# Side-chain substitutions in a nanobody designed against a MoaD/ThiS family protein

The target, a bacterial MoaD/ThiS family protein: MPAVRVVLRGEFKRLAGGKGELTIDLPEGGTAQMLLERVAPLCGSAFAAKVLTHDGRIMHGVSIFLNGRELDTGGTLPSRTVIPGGQVEIMRLSAS

The starting nanobody, numbered sequentially along its chain: EVQLVESGGGLVQAGGSLRLSCVASGIISSSNLMAWYRQPPGNERDWVATIGSRGTHYADSVKGRFTVSRDNAKNTLYLQMNSLEPEDTATYYCWDFRNAIWGQGTLVTVSS

The predicted pose of the binder on its target:
């Protein structure tokens, strides 16, 4: 299975104790939802609580980019987008 | 407070089998997302398997050999490990996504 390079930006890097990058091997047909499920436990409880809901769904306000292109959430979550490999960036994009 | 306790680890010869348990102090439902990870000596934790309402998924290195199941009445997650190999030697941890917590781990040693 291809390795996915995961890059944590801003708040998410800080919540992960300064860890800015991970490499995750996804199973065949692995999705953005599955990627976050693999990443969250490795980045600790504080990170996990900010990225996933109690039901394990990706929280609103979490932005995920695949090779520089933001994944379409379809209204709530980018959960069905297949990650075939490459680089995924995770950050919070906010307007103030 | 929710706690996770793994058990069932031990020393086994290659080709053997073990069944690990992860008992939760809180309620586990069929919709709860939980996972098994393992940490080989001197290495980082690696994903093994995930179980939730969307089904069960396995790392390629364990597919066909490991099976995750659970018994919600007992608040227990299981990992059945068959055809064990020396590279399966690791401390095995369970993770509960609802509470964002790890268990303490149970050591599995597979000898040739």
């Amino acid at each position: 299975m291809p390795a996915v390079r995961v890059v944590l930006r801003g708040e998410f890097k800080r919540l992960a104790g300064g860890k800015g990058e991970l490499t995750i091997d996804l199973p065949e047909g692995g999705t953005a939802q599955m990627l976050l499920e693999r990443v969250a436990p490795l980045c600790g409880s504080a990170f996990a609580a900010k990225v996933l809901t109690h039901d394990g769904r990706i929280m609103h306000g979490v932005s995920i980019f695949l090779n520089g292109r933001e994944l379409d959430t379809g209204g709530t979550l980018p959960s069905r987008t297949v990650i075939p490999g490459g680089q995924v960036e995770i950050m919070r994009l906010s307007a103030s | 407070e929710v706690q996770l306790v793994e058990s069932g680890g031990g020393l086994v010869q290659a080709g053997g089998s073990l069944r690990l348990s992860c008992v939760a102090s809180g309620i586990i439902s069929s919709s709860n997302l939980m996972a098994w990870y393992r940490q080989p000596p001197g290495n980082e934790r690696d994903w093994v398997a995930t179980i939730g309402s969307r089904g069960t998924h396995y790392a390629d290195s364990v597919k066909g050999r490991f099976t995750v199941s659970r018994d919600n009445a007992k608040n227990t997650l299981y990992l059945q490990m068959n055809s064990l190999e020396p590279e399966d030697t690791a401390t095995y941890y369970c993770w509960d996504f609802r509470n964002a917590i790890w268990g303490q781990g149970t050591l599995v040693t597979v000898s040739s």

All structures and outcomes here are computed predictions, and none has been measured.

## Arg98Tyr

Introduced into this binder, Arg98Tyr is predicted to be a large setback for binding. Arg98, in CDR3, lies against the target's His54 and forms a salt bridge with Asp55. With tyrosine, the binder can no longer be placed reliably, so the lost charge and the bulky new ring both remain possible causes. Arginine stays.

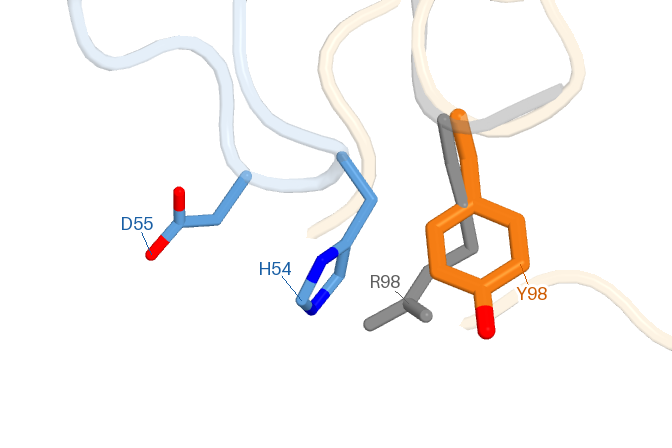
Arg98Tyr, with the old side chain in gray, the new one in orange, and target residues His54 and Asp55 in blue. In every panel, a dashed line is a polar contact in that particular model; a bond that most other predictions lack is treated as absent in the text.

## Ile101Ser

Ile101Ser is likely a setback relative to the starting design. Isoleucine and serine at this CDR3 position both just graze the target's Ser45, so the contacts do not explain the loss. Isoleucine is kept.

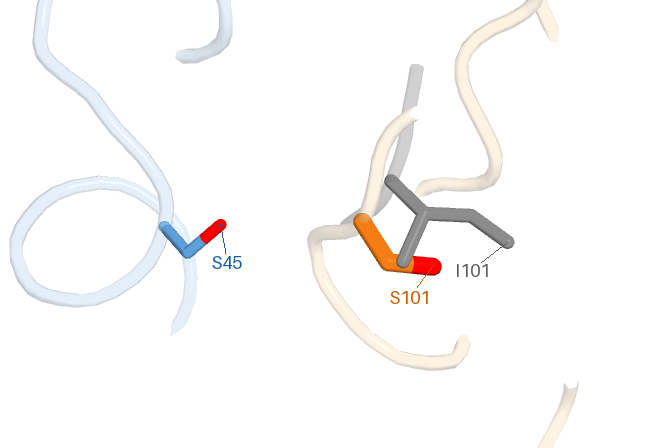
Ile101Ser beside the target's Ser45.

## Trp95His/Phe97Tyr

Against the best design so far, still the original, Trp95His/Phe97Tyr is predicted to be far worse. Both original CDR3 rings rest on the target's Pro41, with Trp95 also reaching its Ala48 and Phe97 its Glu37 and Leu52. The mutant has no dependable binding geometry. More polar rings may suit this largely nonpolar patch poorly, but neither substitution can be blamed alone, and both are dropped.

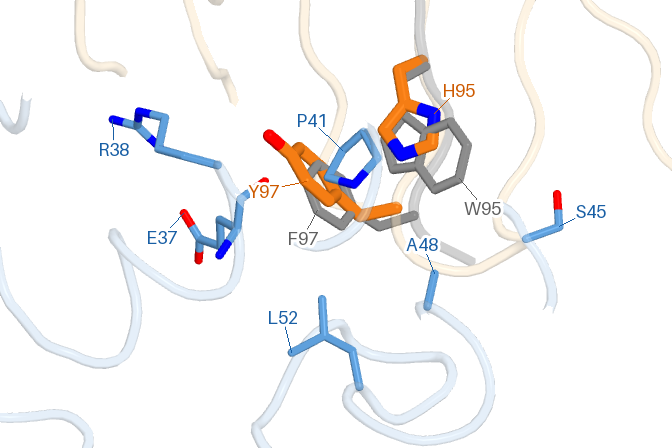
Trp95His/Phe97Tyr laid onto the earlier design's pose, near target residues Glu37, Pro41, Ala48 and Leu52.

## Leu33Phe/Phe97Asn

In this binder, Leu33Phe/Phe97Asn improves predicted binding. In CDR1, Leu33 meets only the target's Glu37, whereas phenylalanine extends to Leu52 and Gly56 too. In CDR3, Asn97 gives up the old ring's contacts with target Glu37, Pro41 and Leu52 for a hydrogen bond to the backbone of Thr53. One loop may be taking over the covering of Leu52 while the other adds a polar link, although their contributions cannot be separated. Both substitutions are carried forward.

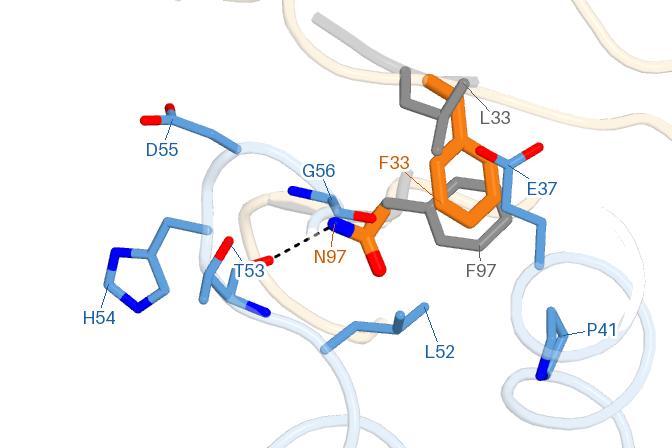
Leu33Phe/Phe97Asn among target residues including Glu37, Pro41, Leu52, Thr53 and Gly56.

## Ala100Phe

Ala100Phe is likely an improvement on that double mutant. Ala100, in CDR3, touches the target's Ser45 and hydrogen-bonds to it through the binder's backbone. Phenylalanine keeps the bond and spreads across target Ala48, Ala49, Leu52, Thr53 and His54, probably burying surface that a methyl group cannot reach. The binder's framework Arg45 also gains contact with target Leu42. Phe100 is adopted.

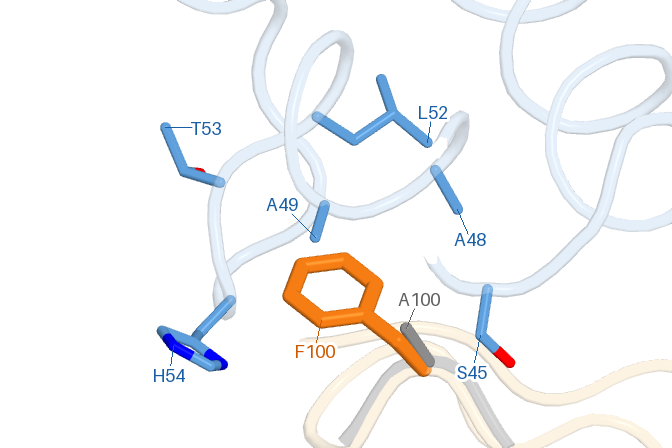
Ala100Phe with target residues Ser45, Ala48, Ala49, Leu52, Thr53 and His54.

## Ile101Phe

Compared with the best design so far, Ile101Phe is computed to be much worse. Isoleucine only brushes the target's Ser45, yet phenylalanine leaves the arrangement of the complex uncertain. Since a smaller side chain also fares poorly, isoleucine may help shape CDR3 itself. It is retained.

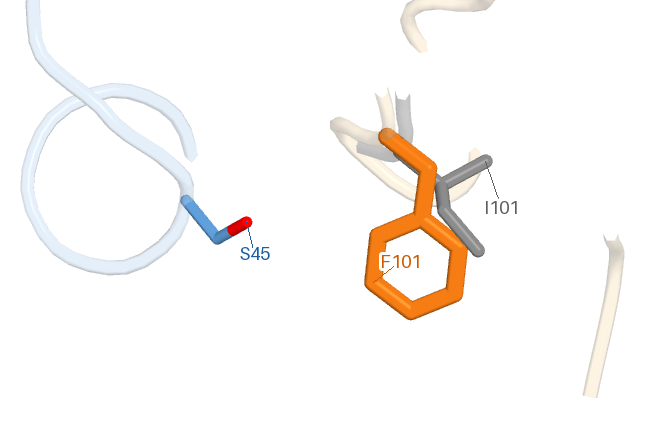
Ile101Phe near the target's Ser45.

## Phe100Asn

Placed in this binder, Phe100Asn is expected to set binding back severely. It removes the ring lying over the target's Ala48, Ala49 and Leu52 to His54, and no trustworthy complex emerges. A short, polar amide is presumably a poor cover for the nonpolar parts of this patch. Phe100 stays.

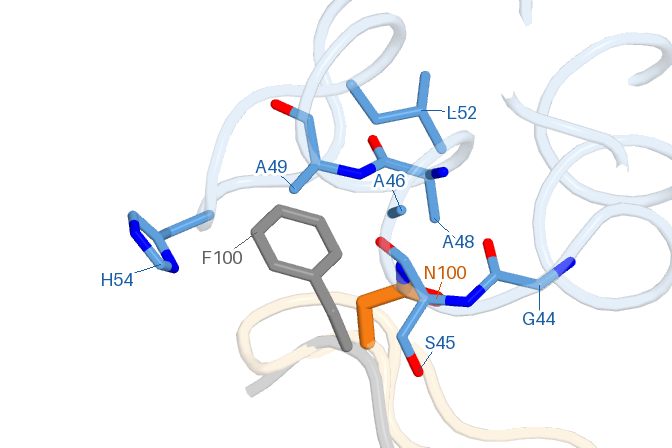
Phe100Asn laid onto the earlier design's pose, by target residues Ser45, Ala48, Ala49, Leu52 and His54.

## Phe33Gln

Phe33Gln is likely a wash. Glutamine keeps contact with the target's Glu37 but not Leu52. Elsewhere, binder Tyr37 gains contact with target Arg38, and binder Asn97 bonds to the backbone of target His54. Meanwhile, the binder's Arg54, His57 and Phe100 lose touch with the target's Gln33, Met34 and Thr53, respectively. These shifts may roughly cancel, and Phe33 remains.

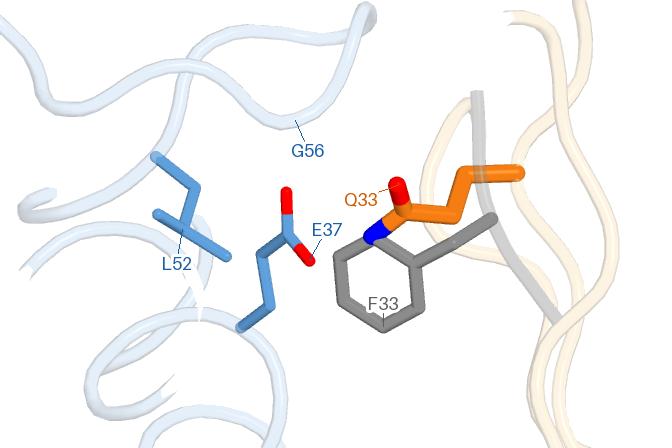
Phe33Gln with target residues Glu37, Leu52 and Gly56.

## Arg54Tyr

Set against the best design so far, Arg54Tyr is predicted to be about equivalent. Arg54, in CDR2, leans on the target's Gln33 and forms a salt bridge with Glu37. Tyrosine loses the bridge but contacts target Gln33, Gly56 and Pro78 and hydrogen-bonds to the backbone of Asp55, which seems an even exchange. The substitution is not taken up.

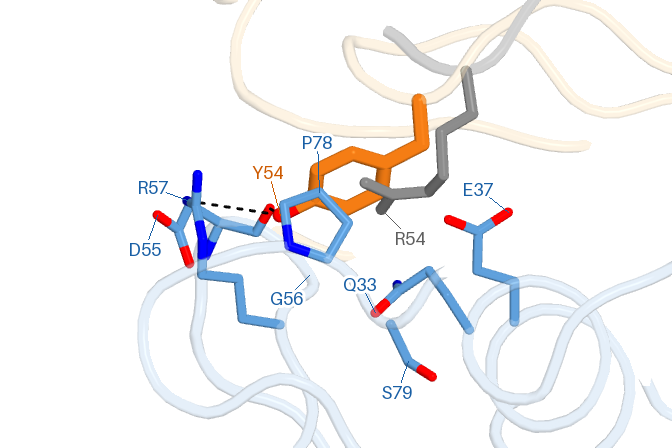
Arg54Tyr among target residues including Gln33, Glu37, Asp55, Gly56 and Pro78.

## Phe100Ile

Introduced into this binder, Phe100Ile is a large setback for modelled binding. Isoleucine touches the target's Ser45, Ala48 and Ala49 but falls short of Leu52, Thr53 and His54. The backbone hydrogen bond to Ser45 disappears, as does the contact of binder Arg45 with target Leu42. Hydrophobicity alone appears insufficient without the reach and flat face of the ring, which is kept.

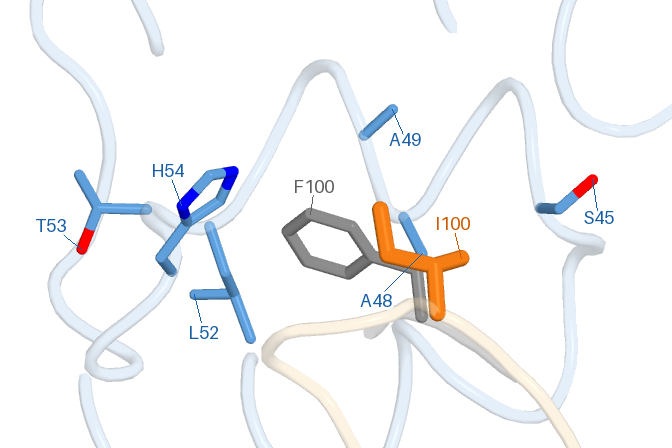
Phe100Ile with target residues Ser45, Ala48, Ala49, Leu52, Thr53 and His54.

## Phe33Pro

Phe33Pro is likely a neutral change. Proline sits against the target's Asp55 and Gly56 instead of Glu37 and Leu52. The binder's Asn32 and Asn97 gain hydrogen bonds to the backbone of target His54, while binder His57 parts from target Met34. The new bonds may offset the lost packing. Phe33 stays.

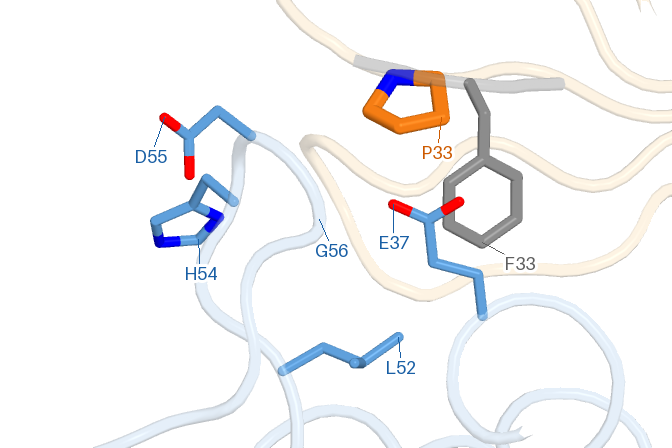
Phe33Pro with target residues Glu37, Leu52, His54, Asp55 and Gly56.

## Arg98Ile

Relative to the best design so far, Arg98Ile is predicted to be far worse. The binder's backbone still hydrogen-bonds to the target's His54, but the salt bridge to Asp55 is gone and nothing replaces it. A branched hydrocarbon probably offers little to this polar pair. Arginine is retained.

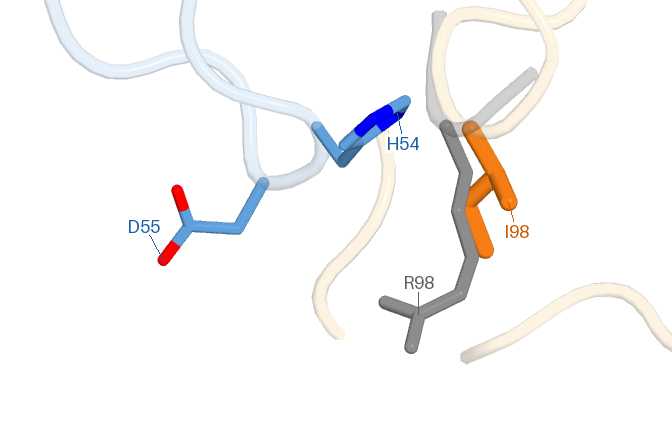
Arg98Ile beside the target's His54 and Asp55.

## Arg54Leu

In this binder, Arg54Leu is expected to improve binding. Leucine settles against the target's Pro78, in place of arginine's contact with Gln33 and salt bridge with Glu37. Tyrosine also reaches Pro78 without a net gain, so a compact aliphatic group may fit best. Surface salt bridges often contribute little, because both charges must shed water to pair. Leu54 is carried forward.

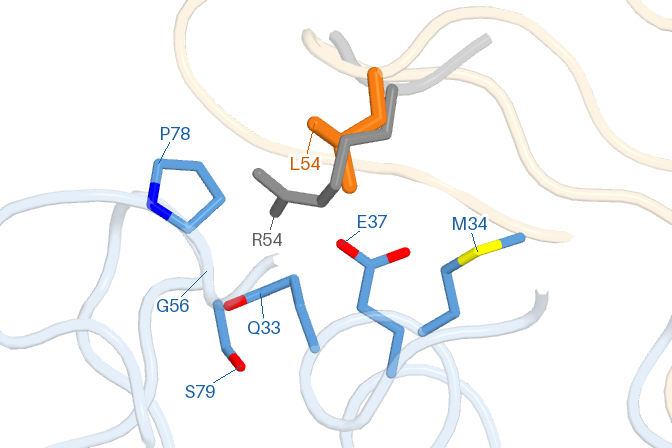
Arg54Leu among target residues including Gln33, Met34, Glu37 and Pro78.

## Arg98His

Arg98His is likely a wash in the design that now carries Leu54. Histidine loses the salt bridge to the target's Asp55, but keeps the backbone hydrogen bond to target His54 and lies against that residue. The bridge therefore seems dispensable here, perhaps because a small polar ring can compensate where isoleucine and the larger tyrosine cannot. Arg98 stays.

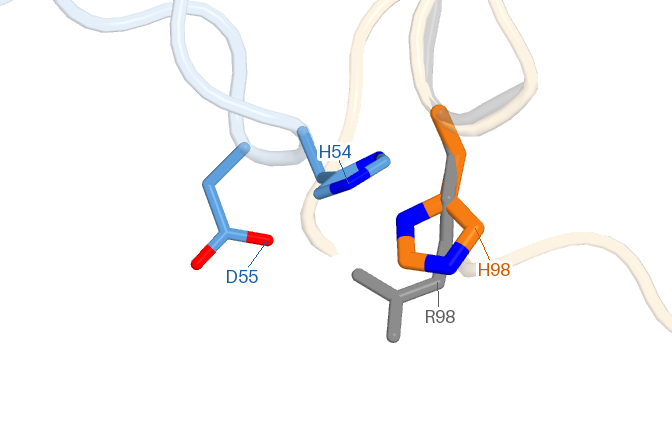
Arg98His beside the target's His54 and Asp55.

## Thr50Ile

Against the best design so far, Thr50Ile is computed to be better. Thr50, in CDR2, hardly reaches the target's Glu37, whereas isoleucine rests against Arg38, plausibly along its hydrocarbon stem. The binder's framework Trp47 gains contact with target Met1 and a hydrogen bond to the backbone of Asp25. These gains apparently outweigh a new approach of like charges, binder Asp46 and target Asp25. Ile50 is adopted.

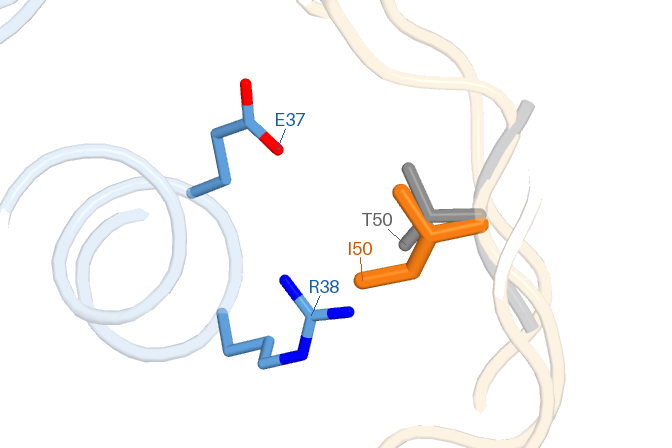
Thr50Ile with the target's Glu37 and Arg38.

## Ile101Asn

Placed in this binder, Ile101Asn is a major setback for predicted binding. Isoleucine again makes only glancing contact with the target's Ser45, and the mutant cannot be positioned with any certainty. So slight a contact does not account for the result, which again suggests a role within the loop. Ile101 remains.

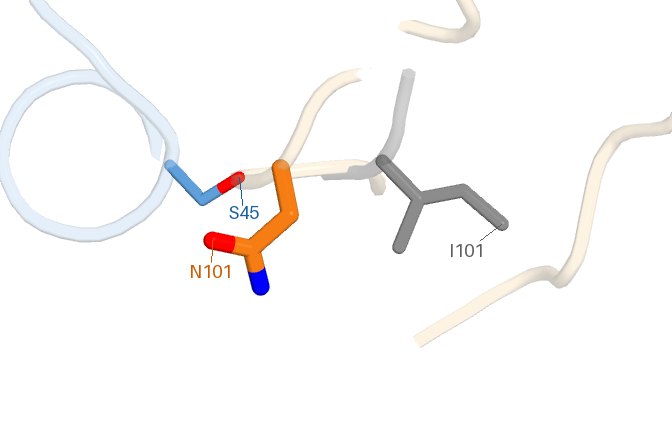
Ile101Asn laid onto the earlier design's pose, near the target's Ser45.

## Asn32Arg

Asn32Arg likely makes little difference. Asn32, in CDR1, hydrogen-bonds to the target's Asp55. Arginine lies against the same residue without forming a salt bridge, which may be why the complementary charge brings no gain. Asparagine is kept.

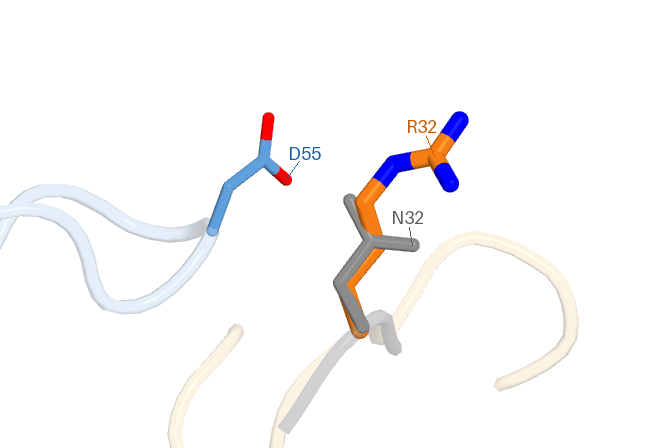
Asn32Arg beside the target's Asp55.

## Phe33Asn

Compared with the best design so far, Phe33Asn is predicted to be worse. Asparagine trades the ring's contacts with target Glu37, Leu52 and Gly56 for a hydrogen bond to the backbone of Asp55. The binder's Ser53 also loses its hydrogen bonds to target Gln33 and Glu37. That wider loss may distinguish asparagine from glutamine and proline, although those are tolerated in an earlier design. Phe33 stays.

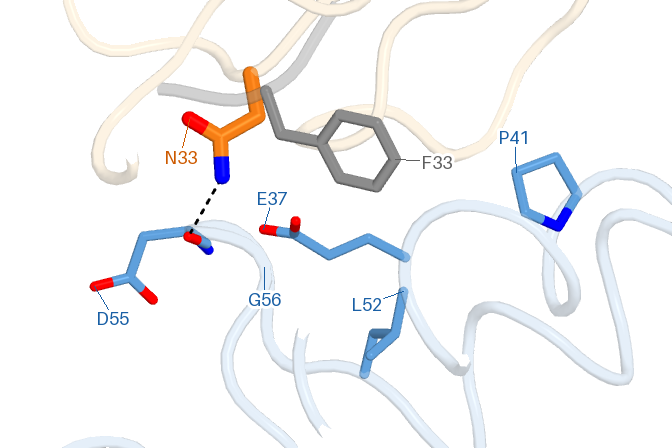
Phe33Asn with target residues Glu37, Pro41, Leu52, Asp55 and Gly56.

## The final design and what the target wants

The best design overall carries Leu33Phe/Thr50Ile/Arg54Leu/Phe97Asn/Ala100Phe. It is predicted to be far better than the start, and its interface is modelled with confidence.

Its sequence: EVQLVESGGGLVQAGGSLRLSCVASGIISSSNFMAWYRQPPGNERDWVAIIGSLGTHYADSVKGRFTVSRDNAKNTLYLQMNSLEPEDTATYYCWDNRNFIWGQGTLVTVSS

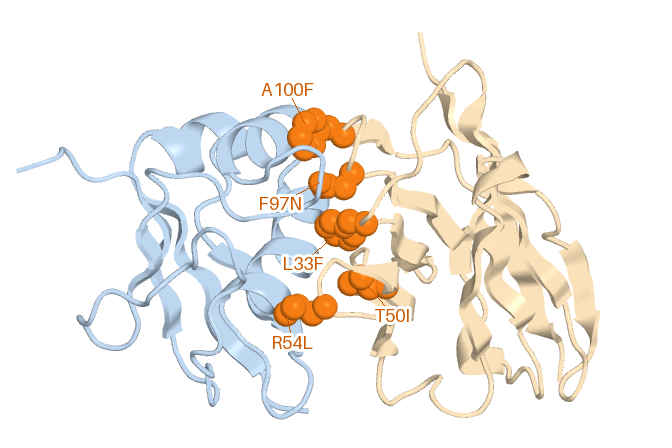
The whole final complex, with the target in pale blue, the binder in pale orange, and side chains that differ from the start as orange spheres.

The predictions favor aromatic cover for the target's nonpolar surface. The clearest case is the binder's Phe100 over target Ala48, Ala49 and Leu52, where neither isoleucine nor asparagine serves. The binder's Tyr37, Trp95 and Trp102 gather around target Pro41, and its Trp47 meets target Arg38, although none is tested alone. Phe33 and Asn97 are favored as a pair, with some latitude at binder position 33. In CDR2, aliphatic side chains do best: isoleucine at 50 against target Arg38, and leucine at 54 against target Pro78.

Along the target's Thr53, His54 and Asp55, the predictions favor polar partners: the binder's Asn97 for backbone hydrogen bonds, and arginine or histidine at 98, avoiding isoleucine and tyrosine. Opposite charge alone brings no predicted advantage at binder positions 32 and 54. The predictions also argue against Trp95His/Phe97Tyr and for keeping Ile101, which scarcely meets the target yet tolerates none of the replacements tried.